A methionine midway along a helix, with arginines nearby, marks this site on a bacterial YCII-related domain-containing protein. Every structure and binding effect described here is computed, not measured.

Target: MRFMMIVRATEDSEAGVLPSAEQLDAMMRYNMELARAGVLLAADGLHPSSGAIRISYPEPGGKAKITDGPFTEAKELIAGYTLIEVKTREEAIEWAKRMPDPHGFGAGQIELRQVFEPTDLTQDPQAQAKQYEMREHIQRQNP

Starting minibinder, 85 residues: SIKEEIEEAYDELIDALEEEAKEDGNGEIVEAVIKALKEEYEDYKNGEISKKVFAFFLRMLLKFPDLRKKFGDLLEKLLKFLKEA

Backbone model:
């Protein structure tokens, strides 16, 4: 089972305020615990929304609309993500509870979301196998 | 050998970090990085962590702007040899 821990943005992170060295060290140590446990697939921070774009499709079959950041409602934006693979949902919850405050400001929020697997998206065994083959191929390119 | 290249790149990185730690203003943070790097490298050498886990640690260091600016080339060199191992 794969889960994504989504770090929500704050007004400070959207303004470009960086975490302290102590806060970054705590997050680095946490990520190393995930990696040593063999559950870590990926983790990264994201730039503020001032450098972002949104691509929307207001009309069916129509042209896409591009909107430049920054975007409002910082708590609805994301500042980082951590992707893990675990055996149970309870394991994912325990890992999420152990994450230190990624911003260190006391206003941080982490959202835990389950990632779709090929078996969740289709019942066709050939389509499932194709999706698993694609995932394995990508992993060989990024060992 | 690739193992010798990894060790030489690691030693070069440690030497550069230790020299930075002697400068005032940032010594405590740089000393913490040196300690963590030595612990993870020893675990990699002993087989307690894989090359992928050690490479992930080095990539985390590259996310700190000050470390990337001062040590980015050395970190990337070590990462390159780890990938070849």
């Amino acid at each position: 089972m794969r889960f994504m821990m989504i770090v929500r943005a704050t007004e400070d992170s959207e303004a470009g305020v960086l975490p302290s060295a102590e806060q970054l060290d705590a997050m680095m140590r946490y990520n190393m615990e995930l990696a040593r446990a063999g559950v870590l697939l990926a983790a990264d921070g994201l730039h503020p929304s001032s450098g972002a774009i949104r691509i929307s499709y207001p009309e069916p079959g129509g042209k896409a609309k591009i909107t430049d950041g920054p975007f409002t409602e910082a708590k609805e934006l994301i500042a980082g993500y951590t992707l893990i693979e675990v055996k149970t949902r309870e394991e994912a919850i325990e890992w999420a509870k152990r994450m230190p405050d990624p911003h260190g400001f006391g206003a941080g929020q982490i959202e835990l979301r389950q990632v779709f697997e090929p078996t969740d998206l289709t019942q066709d065994p050939q389509a499932q196998a194709k999706q698993y083959e694609m995932r394995e191929h990508i992993q060989r390119q990024n060992p | 050998s690739i193992k010798e290249e990894i060790e030489e790149a690691y030693d070069e990185l440690i030497d550069a970090l230790e020299e930075e730690a002697k400068e005032d203003g940032n010594g405590e943070i740089v000393e913490a990085v040196i300690k963590a790097l030595k612990e993870e490298y020893e675990d990699y050498k002993n087989g307690e962590i894989s090359k992928k886990v050690f490479a992930f640690f080095l990539r985390m260091l590259l996310k700190f702007p000050d470390l990337r600016k001062k040590f980015g080339d050395l970190l990337e060199k070590l990462l390159k040899f780890l990938k070849e191992a």

At the outset, binder Phe56 and Phe57 rest on that methionine, target Met32. Binder Glu40 and Asp43 form salt bridges with target Arg36, and binder Lys63 pairs with target Asp44. Each step changes the binder's parent sequence, meaning the best design so far, and is judged against it.

What does p.Ala36Leu do in helix 2?

Result: Predicted affinity increases greatly, and the change is kept. Alanine had no stable contact, whereas leucine reaches target Met28 and Arg29, probably filling a gap against their nonpolar portions. Binder Arg59 also gains a hydrogen bond to the backbone of target Pro143.

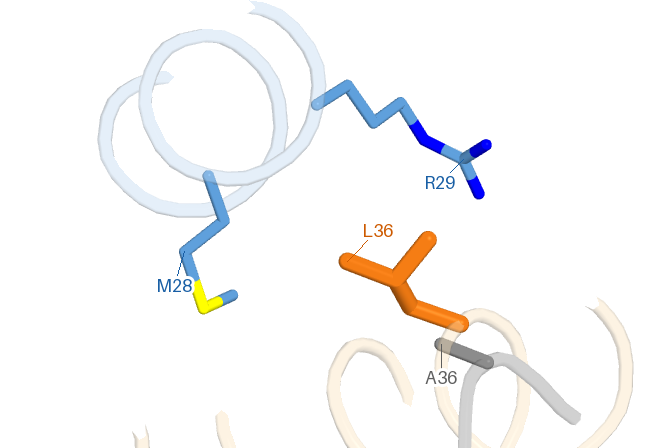
The p.Ala36Leu change beside target Met28 and Arg29, with the old side chain gray, the new one orange and target residues blue. The close-ups each come from a single predicted structure, whose polar contacts are dashed; a bond that most other predictions lack is treated as absent in the text.

What follows from p.Glu28Lys with p.Ala32Val?

Result: Predicted binding is improved, and both join the parent sequence. Binder position 28 only grazes target Ala21 either way. Valine keeps alanine's contact with target Asp25 and adds Ala21, while binder Phe57 regains contact with target Met28. The extra packing may explain the gain, but neither change is tested alone.

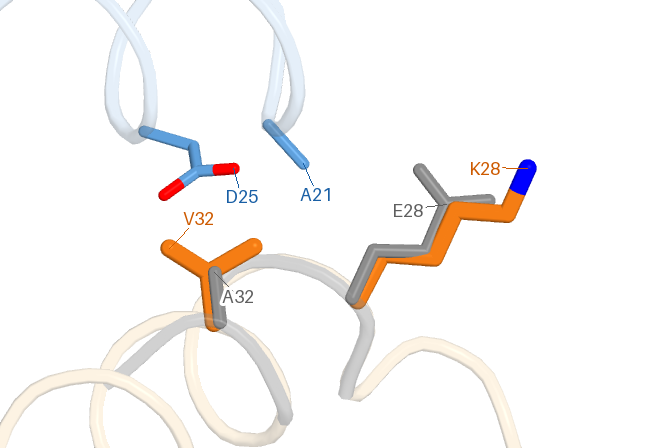
The p.Ala32Val and p.Glu28Lys changes with target Ala21 and Asp25.

Does p.Gly25Pro, in a loop, make a difference?

Result: Predicted binding is essentially unchanged, so glycine stays. Neither the flexible glycine nor the rigid proline holds a contact with the target.

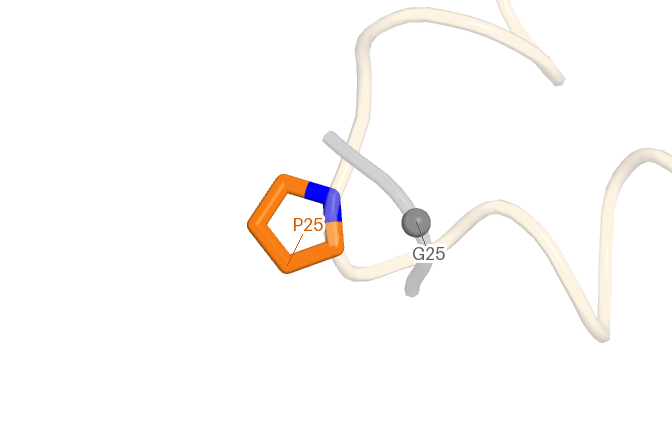
The p.Gly25Pro change, with the old binder overlaid on the new pose and no target residue nearby.

How do p.Lys28Phe and p.Arg59Tyr fare?

Result: The pair is expected to hurt and is dropped. Phenylalanine settles against target Ala21, which lysine only brushed, but tyrosine in helix 3 loses arginine's hydrogen bond to the backbone of target Pro143. That loss may outweigh the new packing, though either change could be responsible.

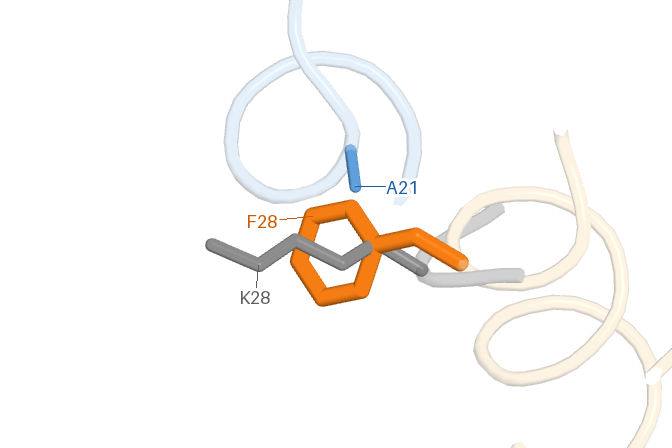
The p.Lys28Phe change beside target Ala21.

What about reversing a charge in helix 1 with p.Glu18Lys?

Result: Predicted affinity holds level, and the parent sequence stands. Neither side chain engages the target.

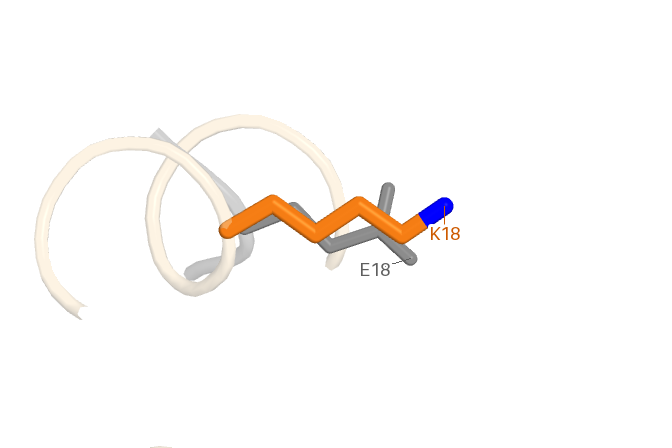
The p.Glu18Lys change, with no target residue close enough to draw.

What happens when p.Glu19Lys, p.Phe64Val and p.Leu67Ile are combined?

Result: This is expected to be a stronger binder, and all three are carried forward. In the binder's loop, Val64 lies against target Leu24 just as phenylalanine did, so an aromatic ring seems unnecessary there. Binder positions 19 and 67, in helices 1 and 4, make no lasting contact before or after. The contacts leave the gain unexplained.

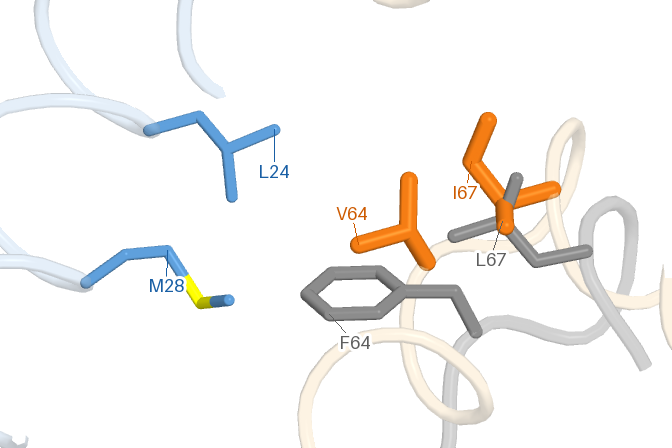
The p.Phe64Val and p.Leu67Ile changes with target Leu24 and Met28.

How does helix 3 respond to p.Met60Gln?

Result: Predicted binding is about the same, so methionine remains. It touches target Met28, Asn31 and Met32; glutamine gives up Met32 but hydrogen-bonds to Asn31. Binder Arg59 also recovers its bond to the backbone of target Pro143. Polar gains may offset the lost nonpolar contact.

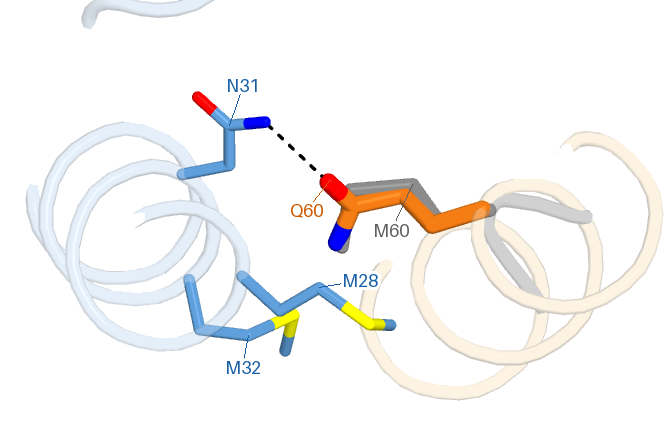
The p.Met60Gln change among target Met28, Asn31 and Met32.

What comes of p.Lys35Ser, p.Phe57Tyr and p.Lys63Leu?

Result: Predicted affinity decreases sharply, and none is kept. Serine removes a positive charge near target Arg29, and tyrosine retains phenylalanine's contacts with target Met28 and Met32. Leucine still touches target Asp44 but loses lysine's salt bridge to it and hydrogen bond to the backbone of target Ala43. Binder Ile29 also leaves target Leu24. The lost polar bonds are a plausible cause, although a tyrosine hydroxyl among methionines could also be costly.

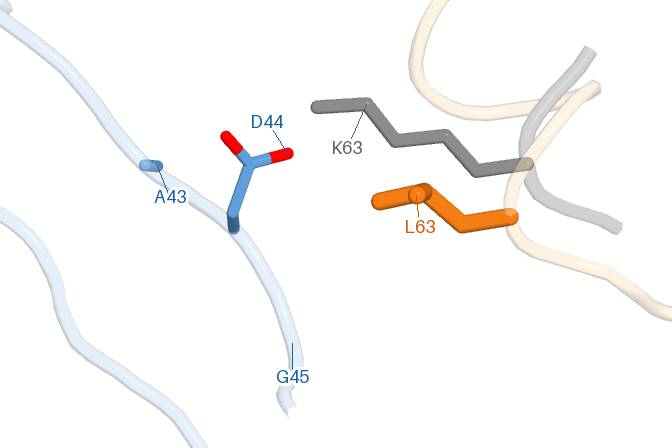
The p.Lys63Leu change with target Ala43, Asp44 and Gly45.

Do the opposite charge swaps p.Lys38Glu and p.Glu48Lys matter?

Result: They are expected neither to help nor to hurt, and are left behind. Both positions, in helix 2 and the following loop, lack steady target contacts with either charge.

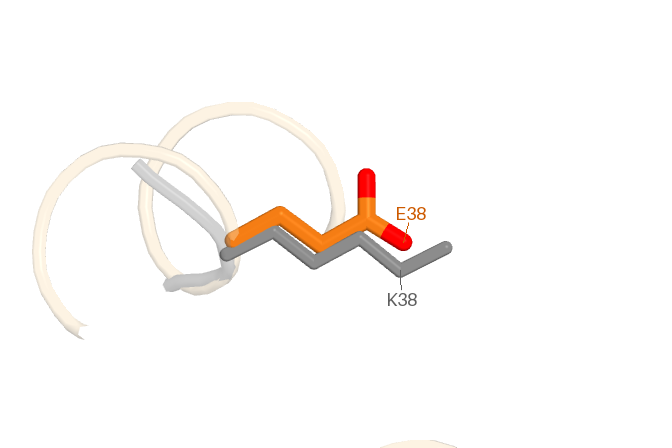
The p.Lys38Glu change, with no target residue in range.

What is the effect of p.Asp15Ala?

Result: Predicted affinity is much as before, and aspartate stays. This helix 1 position remains off the interface. Elsewhere, binder Lys52 meets target Pro143, without evident benefit.

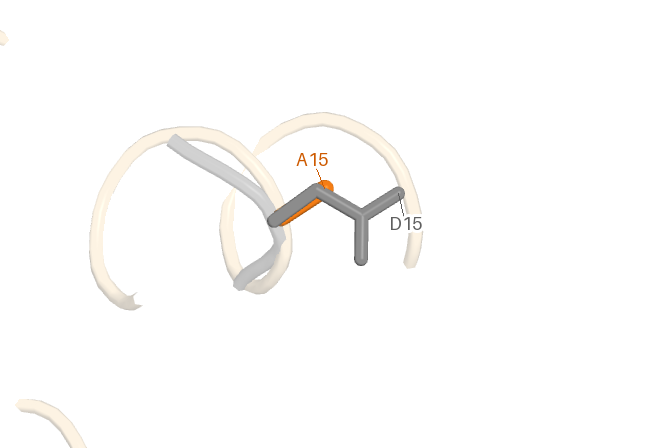
The p.Asp15Ala change, with no target residue nearby.

Where do p.Lys35Asn, p.Met60Gln and p.Leu82Val lead?

Result: Predicted binding stays level, and the parent sequence is retained. Asparagine removes the like charge near target Arg29, while glutamine keeps only target Met28 of methionine's three partners. Binder position 82, in helix 4, has no partner either way, and binder Lys63 loses packing against target Asp44. These effects may be small or may cancel.

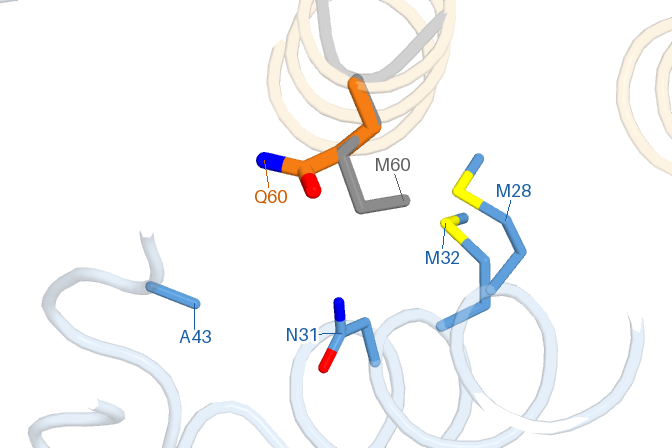
The p.Met60Gln change with target Met28, Asn31, Met32 and Ala43.

How does the design fare with p.Ile29Met and p.Val53Arg?

Result: It is expected to be a much weaker binder, so both are discarded. Methionine preserves isoleucine's contacts with target Ala21 and Leu24. Arginine, in helix 3, keeps valine's contact with target Ala35 and adds packing and a backbone hydrogen bond at target Arg36. Added contacts do not explain the decline; bringing two positive side chains together might, but this step cannot separate the changes.

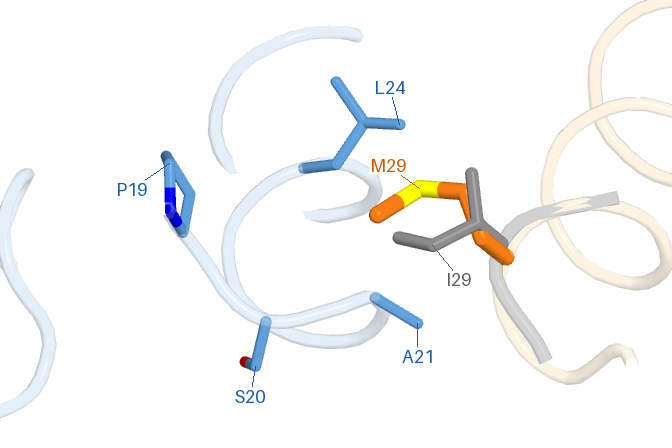
The p.Ile29Met change with target Pro19, Ser20, Ala21 and Leu24.

What do p.Lys3Met and p.Gly27Pro do?

Result: Predicted affinity scarcely moves, and neither is adopted. These helix 1 and loop positions hold no target contact before or after, though binder Lys28 gains a salt bridge with target Glu22.

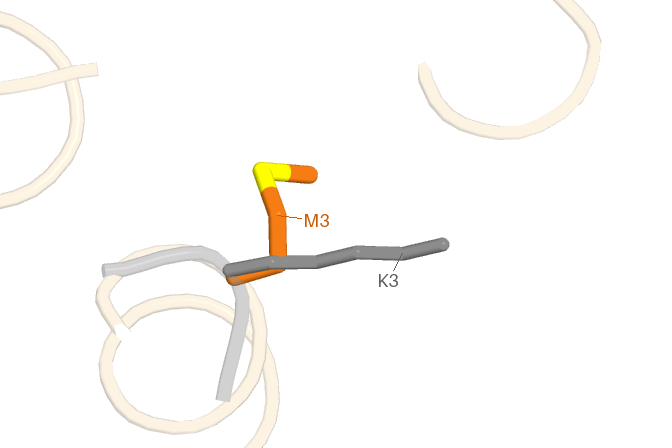
The p.Lys3Met change, too far from the target for any of its residues to appear.

And p.Asn26Asp together with p.Glu48Lys?

Result: Predicted binding is effectively unchanged, so the parent sequence stands. Both loop positions stay clear of the interface, which may be why their charges matter little.

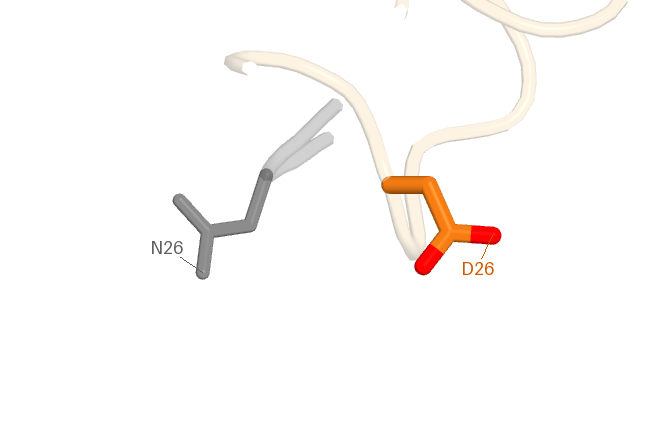
The p.Asn26Asp change, with the old binder superimposed on the new pose and no target residue in range.

What happens with p.Glu39Trp, p.Val53Leu and p.Met60Gln?

Result: The set is expected to be roughly neutral and is not kept. Tryptophan replaces a salt bridge to target Arg29 with packing. Leucine extends valine's reach from target Ala35 to Arg36 as well, and glutamine hydrogen-bonds to target Asn31 while leaving both methionines. Binder Lys35 gains a salt bridge with target Asp25, but binder Ile29 and Lys63 lose packing on target Leu24 and Asp44, respectively. Gains and losses may balance.

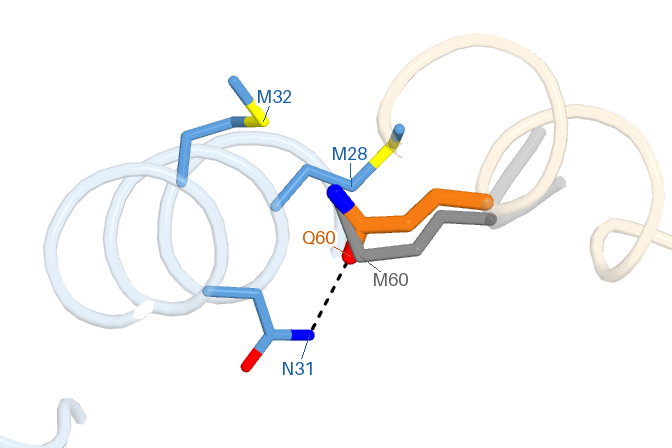
The p.Met60Gln change beside target Met28, Asn31 and Met32.

What does p.Glu40Trp do on its own?

Result: Predicted binding is greatly reduced, and glutamate stays in helix 2. Tryptophan still touches target Met32 and adds Met28, but forfeits the salt bridge to target Arg36. Other contacts shift too: binder Ile49 leaves target Arg36, and binder Phe56 trades target Met32 and Ala35 for Ala43. Both the missing charge and the added bulk probably contribute.

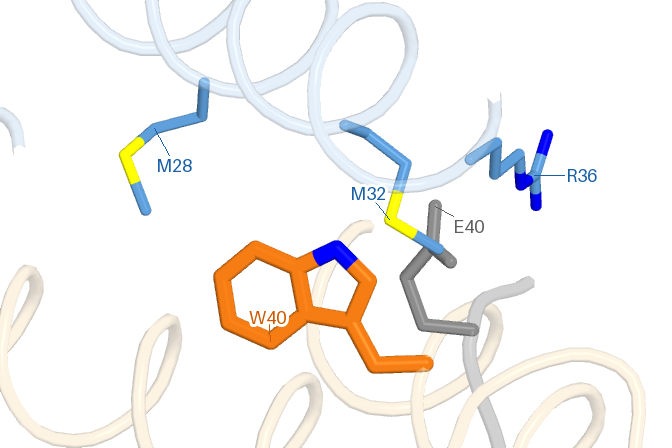
The p.Glu40Trp change with target Met28, Met32 and Arg36.

How do p.Ile29His and p.Leu36Pro play out in helix 2?

Result: Predicted affinity decreases steeply, and both are rejected. Histidine keeps target Leu24 but exchanges packing on Ala21 for a hydrogen bond to the backbone of target Pro19. Proline loses leucine's hold on target Met28 and Arg29, merely skimming Asp25. The salt bridge from binder Glu39 to target Arg29 also disappears. Proline may both leave a gap and distort the helix, though its effect is not isolated.

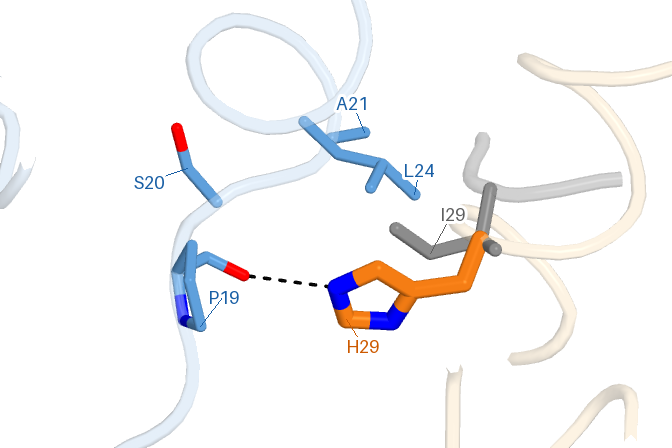
The p.Ile29His change with target Pro19, Ser20, Ala21 and Leu24.

Which design comes out ahead overall?

It carries p.Glu19Lys, p.Glu28Lys, p.Ala32Val, p.Ala36Leu, p.Phe64Val and p.Leu67Ile. Its interface is modelled with confidence, and it is expected to be a far stronger binder than the start.

Final sequence: SIKEEIEEAYDELIDALEKEAKEDGNGKIVEVVIKLLKEEYEDYKNGEISKKVFAFFLRMLLKVPDIRKKFGDLLEKLLKFLKEA

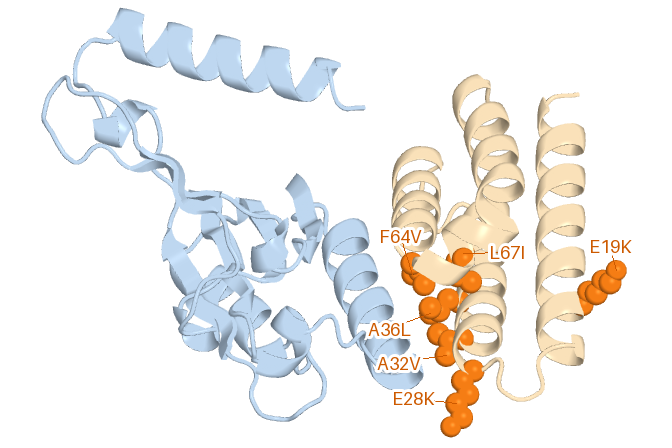
The whole final complex, with the target pale blue, the binder pale orange and side chains that differ from the start as orange spheres.

What does this target want from a binder?

The predictions favor nonpolar side chains along the target's helix. Binder Leu36, against target Met28 and Arg29, has the clearest support. Binder Phe56, Phe57, Met60 and Leu61 together cover target Met28 and Met32, although glutamine is tolerated at binder position 60. Branched binder residues complete the patch: Ile29, Val32 and Val64 around target Ala21 and Leu24, and Val53 on target Ala35.

Around that patch, the predictions favor complementary charges: binder Glu40 and Asp43 for target Arg36, and binder Lys63 for target Asp44. They argue against tryptophan at binder position 40 and, less certainly because other changes came along, against proline at 36, arginine at 53 and leucine at 63. Steps that alter only positions away from the interface leave predicted binding about where it was.